The target is holo-[acyl-carrier-protein] synthase from Bacillaceae, the enzyme that attaches phosphopantetheine to acyl carrier protein. Its site combines an isoleucine-rich N-terminal strand, a pair of strands near the C-terminus, and the end of a helix.

Target sequence: MIIGIGIDLVEIPRIKGIIENKGSHFLQKVFTQKELAGAPLNPQRKIEYLAGRFAGKEAVAKAFGTGIGKQLNWKDIEISSLDSGKPIVVIKSTEVEKENLTIHISISHTKTIAIAKVIIEQI

Starting minibinder, 72 residues: MSDELKYIIKLLRKLAKELEKGGNSEDAKESAEIIEEIIEYLEENGKNENVKVGISEEDLKIFIKAFKKYLQ

Predicted structure:
């Protein structure tokens, strides 16, 4: 049974601008060390990867109905990759109900927009 | 289905069209497919008030406008 649907879109040039102006502060505020370690070395691909994870975290919070905040903060949502490269969501917060939930995420981008879709199912 | 949700679906369809128009890249096609899947989920589940729908119409309007700008 689907209980939540979330989408977020972010302009990739906006993320690039934030990284260039506020780099370390933005990265440490929003992303886990695992997410940062998983980023591509190529600068353009790194920005696309980070924009995708940014949109993904927003979409997860929207699907839960909380938004990014005290219940689910940026680092409470970790978007890891399977060996196939498929993104998966790990919720680290105890403030939201996550028992018997399956969280499905899809992330893609154009050259200018990153898009994330999240579906929350209850078993 | 609420008028607000119907309007969001209309914006999503417009965004999908702009993505298909703007690129023959695989990335643009994947993005359009993600949006089409969202539309399907909304049409199937949007009448159920127990389903949380986290989609901002203002963000969709901004992205449609920005996407058209980059295509030109």
């Amino acid at each position: 049974m689907i209980i939540g649907i979330g989408i977020d879109l972010v302009e990739i040039p906006r993320i690039k601008g934030i990284i260039e102006n506020k780099g370390s502060h933005f990265l440490q505020k929003v992303f886990t060390q695992k997410e940062l370690a998983g980023a591509p070395l190529n600068p353009q691909r790194k920005i696309e990867y980070l924009a995708g994870r940014f949109a993904g975290k927003e979409a997860v919070a929207k699907a839960f109905g909380t938004g990014i905040g005290k219940q689910l903060n940026w680092k409470d949502i970790e978007i890891s990759s399977l060996d196939s490269g498929k993104p998966i969501v790990v919720i680290k917060s105890t403030e939201v109900e996550k028992e018997n939930l399956t969280i499905h995420i899809s992330i893609s981008h154009t050259k200018t927009i990153a898009i994330a879709k999240v579906i929350i199912e209850q078993i | 289905m609420s008028d607000e949700l119907k309007y969001i679906i209309k914006l999503l369809r417009k965004l999908a069209k702009e993505l298909e128009k703007g690129g023959n890249s695989e990335d643009a096609k994947e993005s359009a497919e993600i949006i089409e899947e969202i539309i399907e989920y909304l049409e199937e589940n949007g009448k159920n008030e127990n389903v949380k729908v986290g989609i901002s119409e203002e963000d969709l309007k901004i992205f449609i406008k920005a996407f058209k700008k980059y295509l030109q």

The binder lays helix 2 across target S106 to I119, pairs its strand with target I3 to I7, and rests helix 3 near target L9 to E11. All structures here are computed, and each outcome is a prediction about the interface, not a measurement. Each step substitutes binder residues in the parent, the best design so far.

## Step 1: Positions 51 and 63

V51→W/F63→L is predicted to bind much worse. In the parent, loop residue V51 lies against target I2 and I5, while F63 in helix 3 covers target L9, V10 and E11. The variant has no reliable pose, so crowding by tryptophan and lost coverage from leucine are only possibilities.

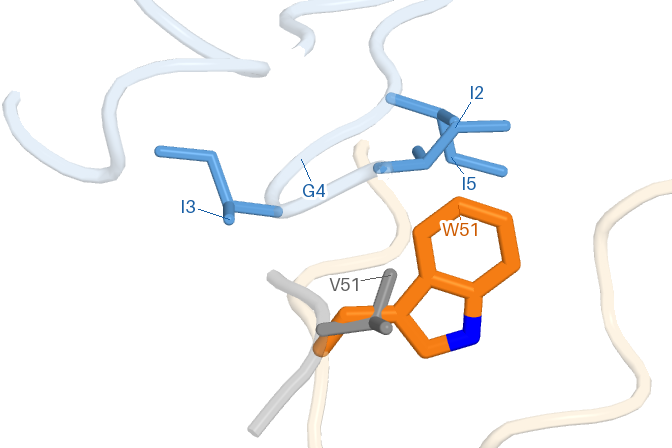
V51→W near target I2 to I5, with the old side chain gray, the new one orange and target residues blue. Here and below, any dashes link polar atoms that lie close in one sampled model; the text counts only contacts that most of the models share.

## Step 2: Positions 27, 53 and 59

D27→L/V53→M/D59→N is expected to be a far weaker binder. D27 rests on target H109, and V53 grazes target I5. D59 forms a salt bridge with target K62, despite the like-charged target D8 nearby. Asparagine cannot keep that charge pairing, but with no dependable pose the cause stays open.

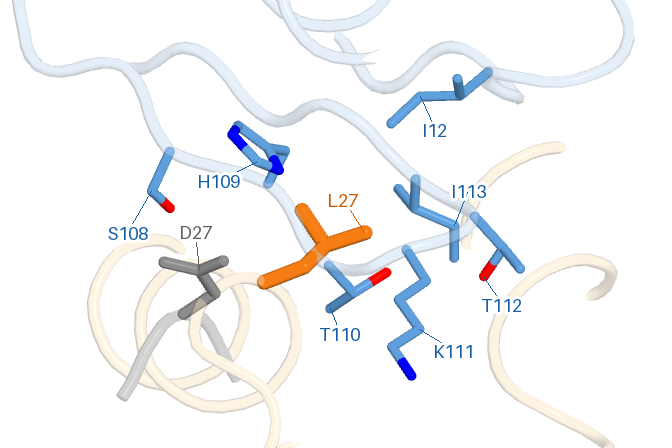
D27→L near target S108 to I113, with the variant laid onto the parent's pose.

## Step 3: Positions 27 and 30

D27→Q/E30→Q is predicted to be harmful. Position 27 exchanges contact with target H109 for a backbone hydrogen bond to target S108, which position 30 still only brushes. Removing two negative charges from helix 2 may matter, though the contacts give no clear explanation.

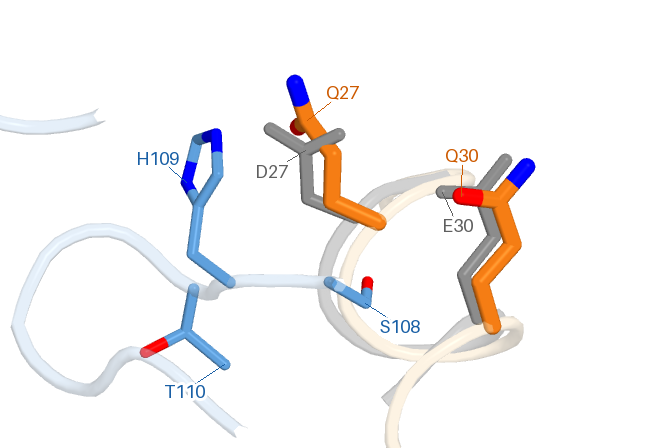
D27→Q/E30→Q beside target S108, H109 and T110.

## Step 4: Positions 51, 53 and 56

V51→I/V53→Y/S56→Q is predicted to bind worse. I51 adds target I3 to its neighbours, Y53 settles against target I5, and position 56 still makes no lasting contact. Binder N45 loses target I2, so the added bulk may disturb nearby packing.

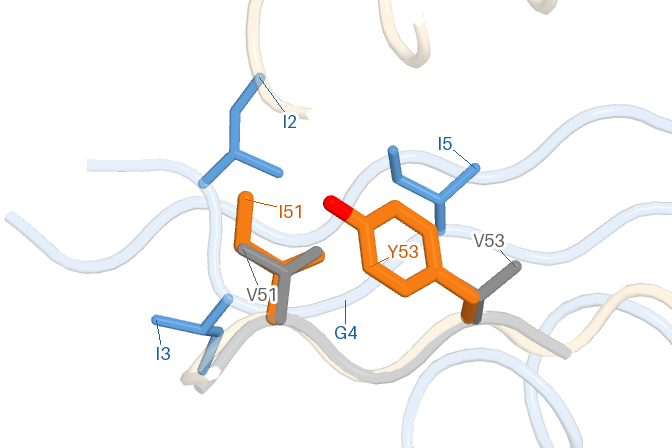
V51→I/V53→Y along target I2 to I5.

## Step 5: Positions 30 and 35

E30→D/I35→K is predicted to be strongly deleterious. These helix 2 positions only skim target S108 and I115, respectively, and the variant finds no convincing pose. Lysine may put a charge where the binder needs hydrophobic packing, though the shorter acid could also contribute.

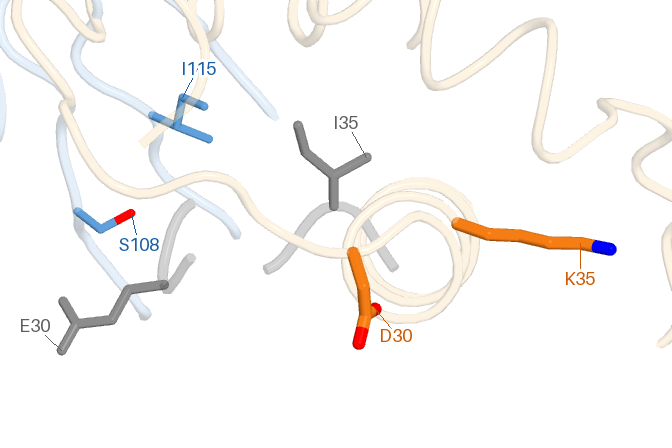
E30→D/I35→K near target S108 and I115, with the variant laid onto the parent's pose.

## Step 6: Positions 27, 55 and 63

For D27→E/I55→Y/F63→L, the prediction is much worse binding. No trustworthy pose emerges. Tyrosine may be too large where loop residue I55 meets target I7. F63→L recurs from step 1, which makes it a suspect, but it is never tested alone.

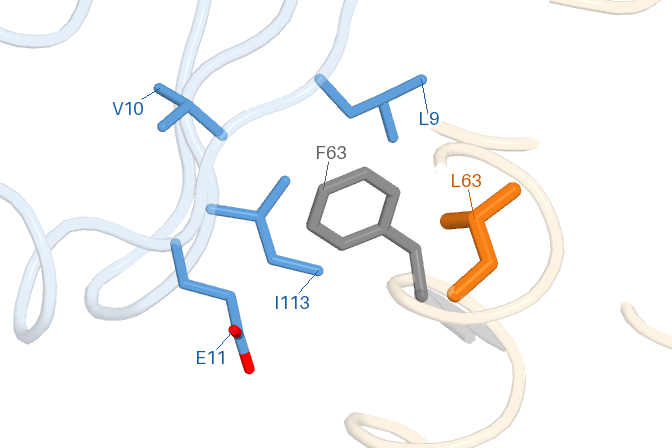
F63→L near target L9, V10, E11 and I113.

## Step 7: Positions 52 and 66

K52→V/A66→V is predicted to bind better and becomes the parent. V52 gives up lysine's contact with target F64 but keeps the backbone hydrogen bonds to target I3 and I5. Valine favors strands and may steady this pairing. In helix 3, V66 reaches target E11 and I113, where alanine only grazed E11. Binder D59 also sits clear of target D8 here. Either substitution could supply the gain.

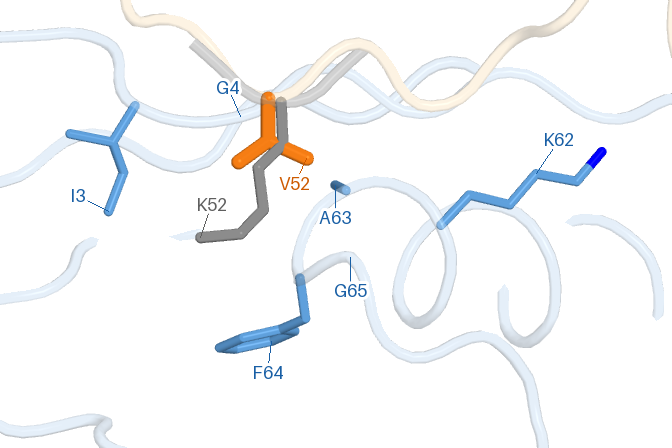
K52→V near target I3, G4 and K62 to G65.

## Step 8: Positions 45 and 51

N45→W/V51→W is expected to be a much weaker binder. In the parent, both residues already press on target I2 and I5, with N45 also reaching target I119. The variant cannot be placed reliably, perhaps because two large rings overfill this corner.

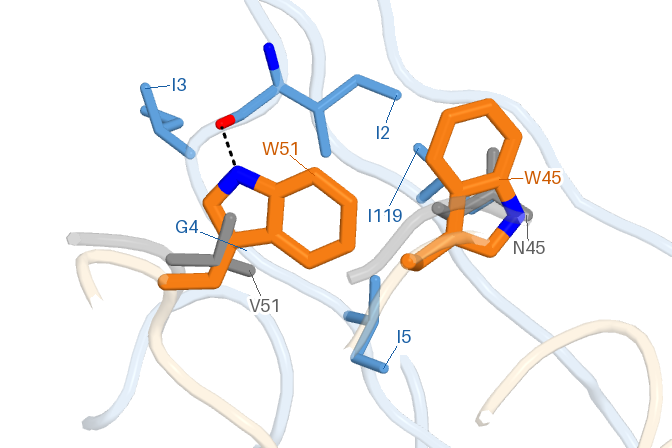
N45→W/V51→W near target I2 to I5 and I119.

## Step 9: Positions 41 and 70

Y41→Q/Y70→E is predicted to be beneficial and is carried forward. Y41 in helix 2 lies on target I5 and K117 to I119, hydrogen-bonding to the latter stretch's backbone, whereas Q41 touches only target I119. E70 in helix 3 keeps the hydrogen bond to target T112 and also packs against it.

The pose shifts: binder D27, S31 and I34 gain contacts with target H109, S108 and S106, respectively, while contacts with target T110 and I7 are lost. Removing a ring may let helix 2 seat better.

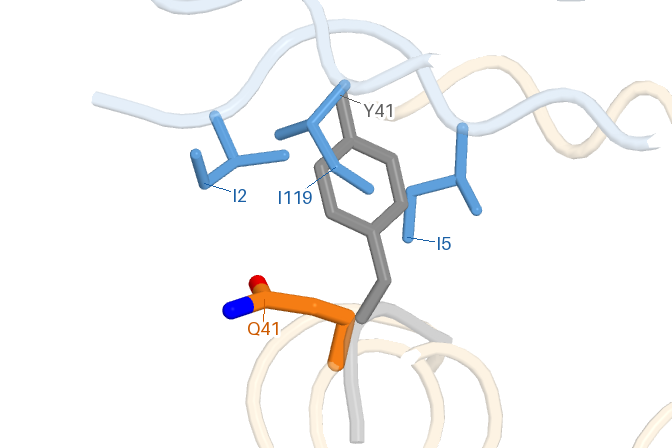
Y41→Q near target I2, I5 and I119, with the old binder laid onto the new pose.

## Step 10: Positions 42 and 51

L42→V/V51→F is predicted to be neutral, and the parent stays. The shorter V42 nearly loses target I5, while F51 spreads over target I2 to I5. The effects may cancel. An aromatic ring can apparently fit at 51, at least alongside a smaller residue at 42.

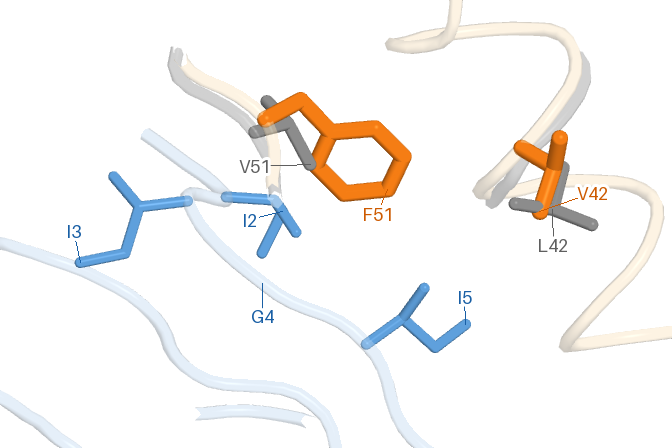
L42→V/V51→F against target I2 to I5.

## Step 11: Positions 37 and 53

E37→K/V53→L is predicted to be very harmful. E37 in helix 2 forms a salt bridge with target K117, while K37 holds no lasting contact. L53 gains packing on target I5, but the pose moves and helix 2 loses contacts with target I107 to H109. Charge reversal beside a lysine is the likely cost.

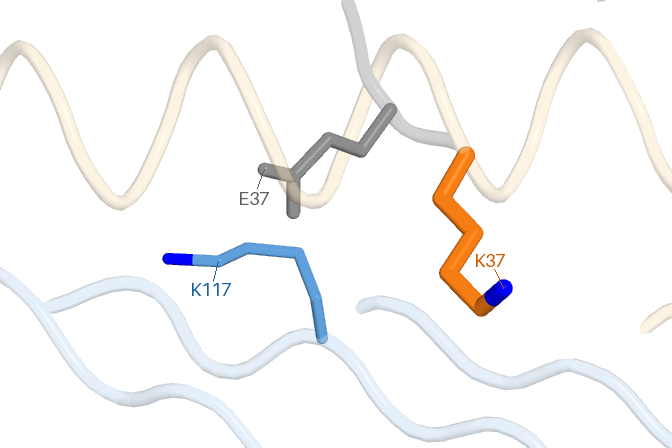
E37→K beside target K117.

## Step 12: Positions 19 and 60

L19→Q/L60→E is predicted to bind far worse. L19 in helix 1 hardly reaches target T110 and I115, and L60 in helix 3 only grazes target L9. The variant has no credible pose. These leucines may support the binder's own core, where polar replacements would be costly.

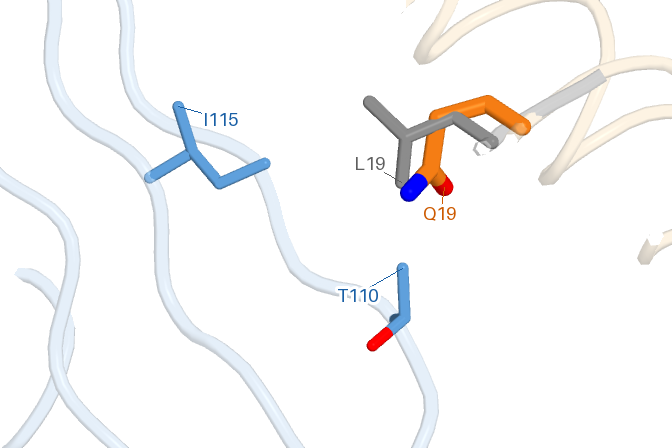
L19→Q near target T110 and I115, with the variant laid onto the parent's pose.

## Step 13: Positions 34, 52 and 63

I34→M/V52→K/F63→M is expected to be a weaker binder. M34 keeps isoleucine's contacts and adds target I115. Restoring K52 preserves the strand pairing but loses target A63, and M63 loses target V10. Those losses may outweigh the extra reach at 34.

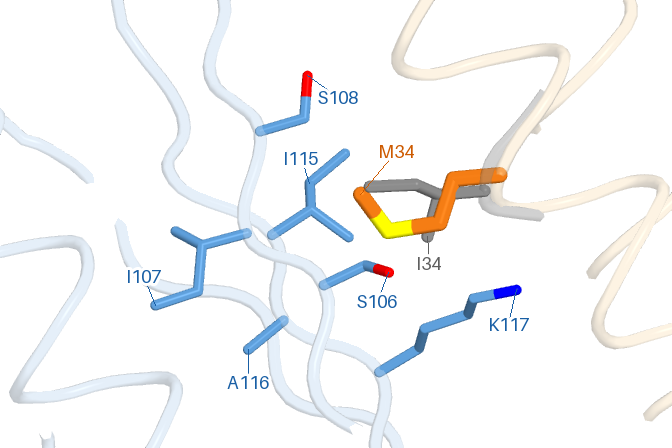
I34→M among target S106 to S108 and I115 to K117.

## Step 14: Positions 41, 50 and 55

Q41→E/N50→W/I55→L is predicted to be highly deleterious. E41 still meets target I119, L55 still meets target I7, and W50 in the loop gains contact with target M1 and a hydrogen bond to the backbone of target I2. The contacts do not explain the drop, though a charge among isoleucines may be unfavorable.

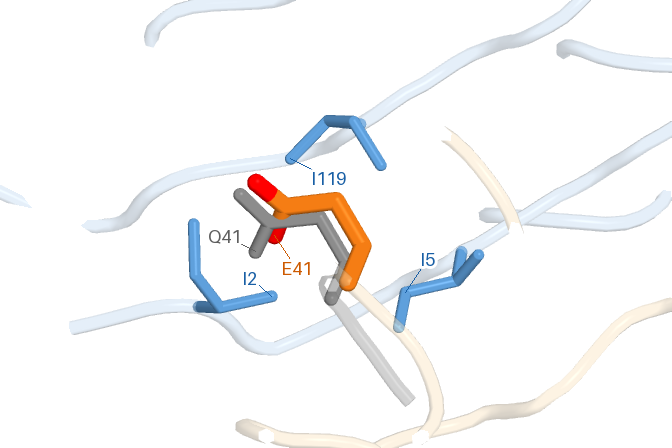
Q41→E near target I2, I5 and I119.

## Step 15: Positions 27, 30 and 63

Worse binding is predicted for D27→N/E30→K/F63→I. N27 retains target H109, and K30 leans on target S108. I63 keeps target L9 and I113 but misses V10 and E11, suggesting that isoleucine cannot span what the ring covers. As in step 3, two acids also disappear.

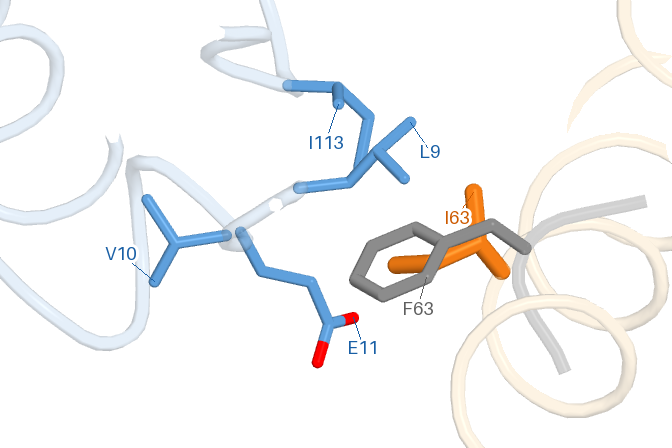
F63→I beside target L9, V10, E11 and I113.

## Step 16: Positions 31 and 34

S31→P/I34→V is predicted to be harmful. P31 trades the hydrogen bond to target S108 for packing on target H109 and T110, and proline may distort helix 2. The shorter V34 keeps target K117 but no longer reaches target S106 to S108.

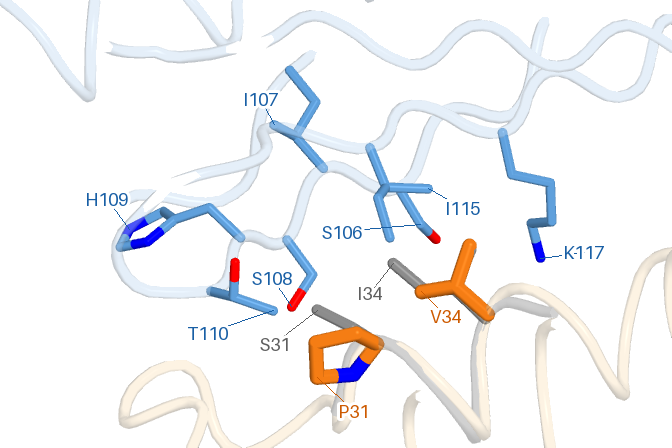
S31→P/I34→V near target S106 to T110, I115 and K117.

## Step 17: Positions 34 and 42

I34→N/L42→Y is expected to be a considerably weaker binder. N34 replaces packing with hydrogen bonds to target S106 and S108. Y42 scarcely contacts target I5, and binder F63 loses target V10 and E11. The new polar bonds apparently cannot repay the lost nonpolar burial.

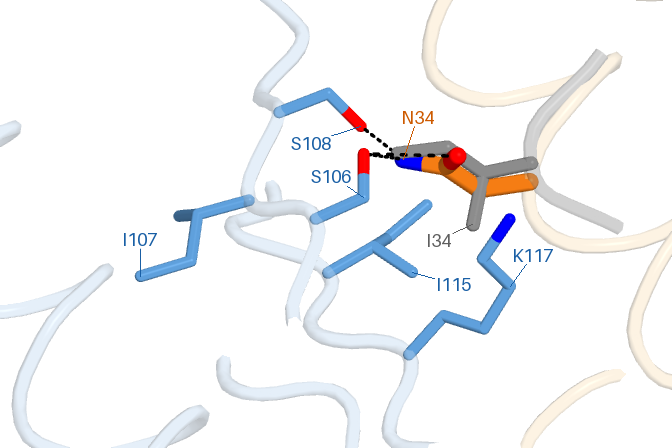
I34→N among target S106 to S108, I115 and K117.

## Step 18: Positions 31, 34 and 56

S31→I/I34→M/S56→D is predicted to be helpful and becomes the parent. I31 exchanges the hydrogen bond to target S108 for packing on target H109 and I115. M34 keeps target S106 and adds I115, while leaving I107, S108 and K117. D56 just reaches target K62, an opposite charge. Joint burial of target I115 is a plausible reason, but no substitution is isolated, and M34 also appears in the variant rejected in step 13.

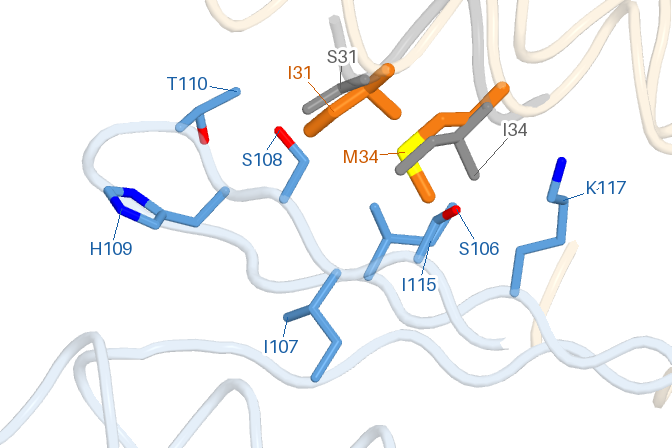
S31→I/I34→M near target S106 to T110, I115 and K117.

## What the predictions favor

The best design combines steps 7, 9 and 18. It has a confidently modelled interface and is predicted to bind far better than the start.

Final sequence: MSDELKYIIKLLRKLAKELEKGGNSEDAKEIAEMIEEIIEQLEENGKNENVVVGIDEEDLKIFIKVFKKELQ

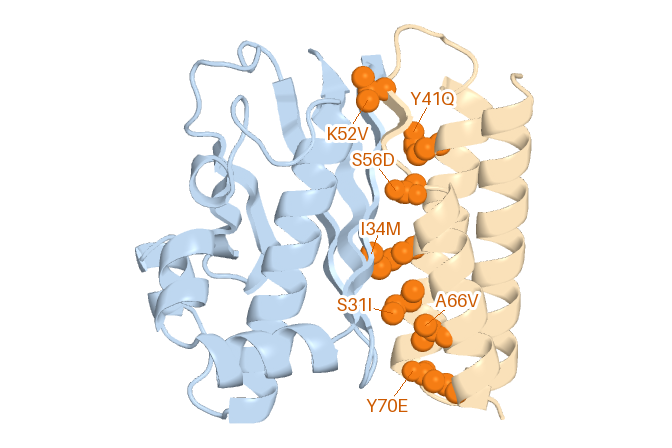
The final complex, with the target pale blue, the binder pale orange and side chains that differ from the start as orange spheres.

The predictions favor a binder strand paired with target I3, I5 and I7 through V52 and G54, flanked by moderate-sized hydrophobic residues at 42, 51 and 55. Helix 2 does best with nonpolar side chains at 31, 34 and 38, covering target I115 and I7, and glutamine at 41. In helix 3, they favor phenylalanine at 63 over target L9 to E11, valine at 66, and a hydrogen-bonding glutamate at 70 for target T112. Acids at binder 37 and 59 complement target K117 and K62.

Because substitutions come in groups, the warnings are inferences. The predictions argue against tryptophan at binder 51, lysine at 37, smaller residues at 63, short or polar residues at 34, proline at 31, and polar replacements at 19, 35 and 60.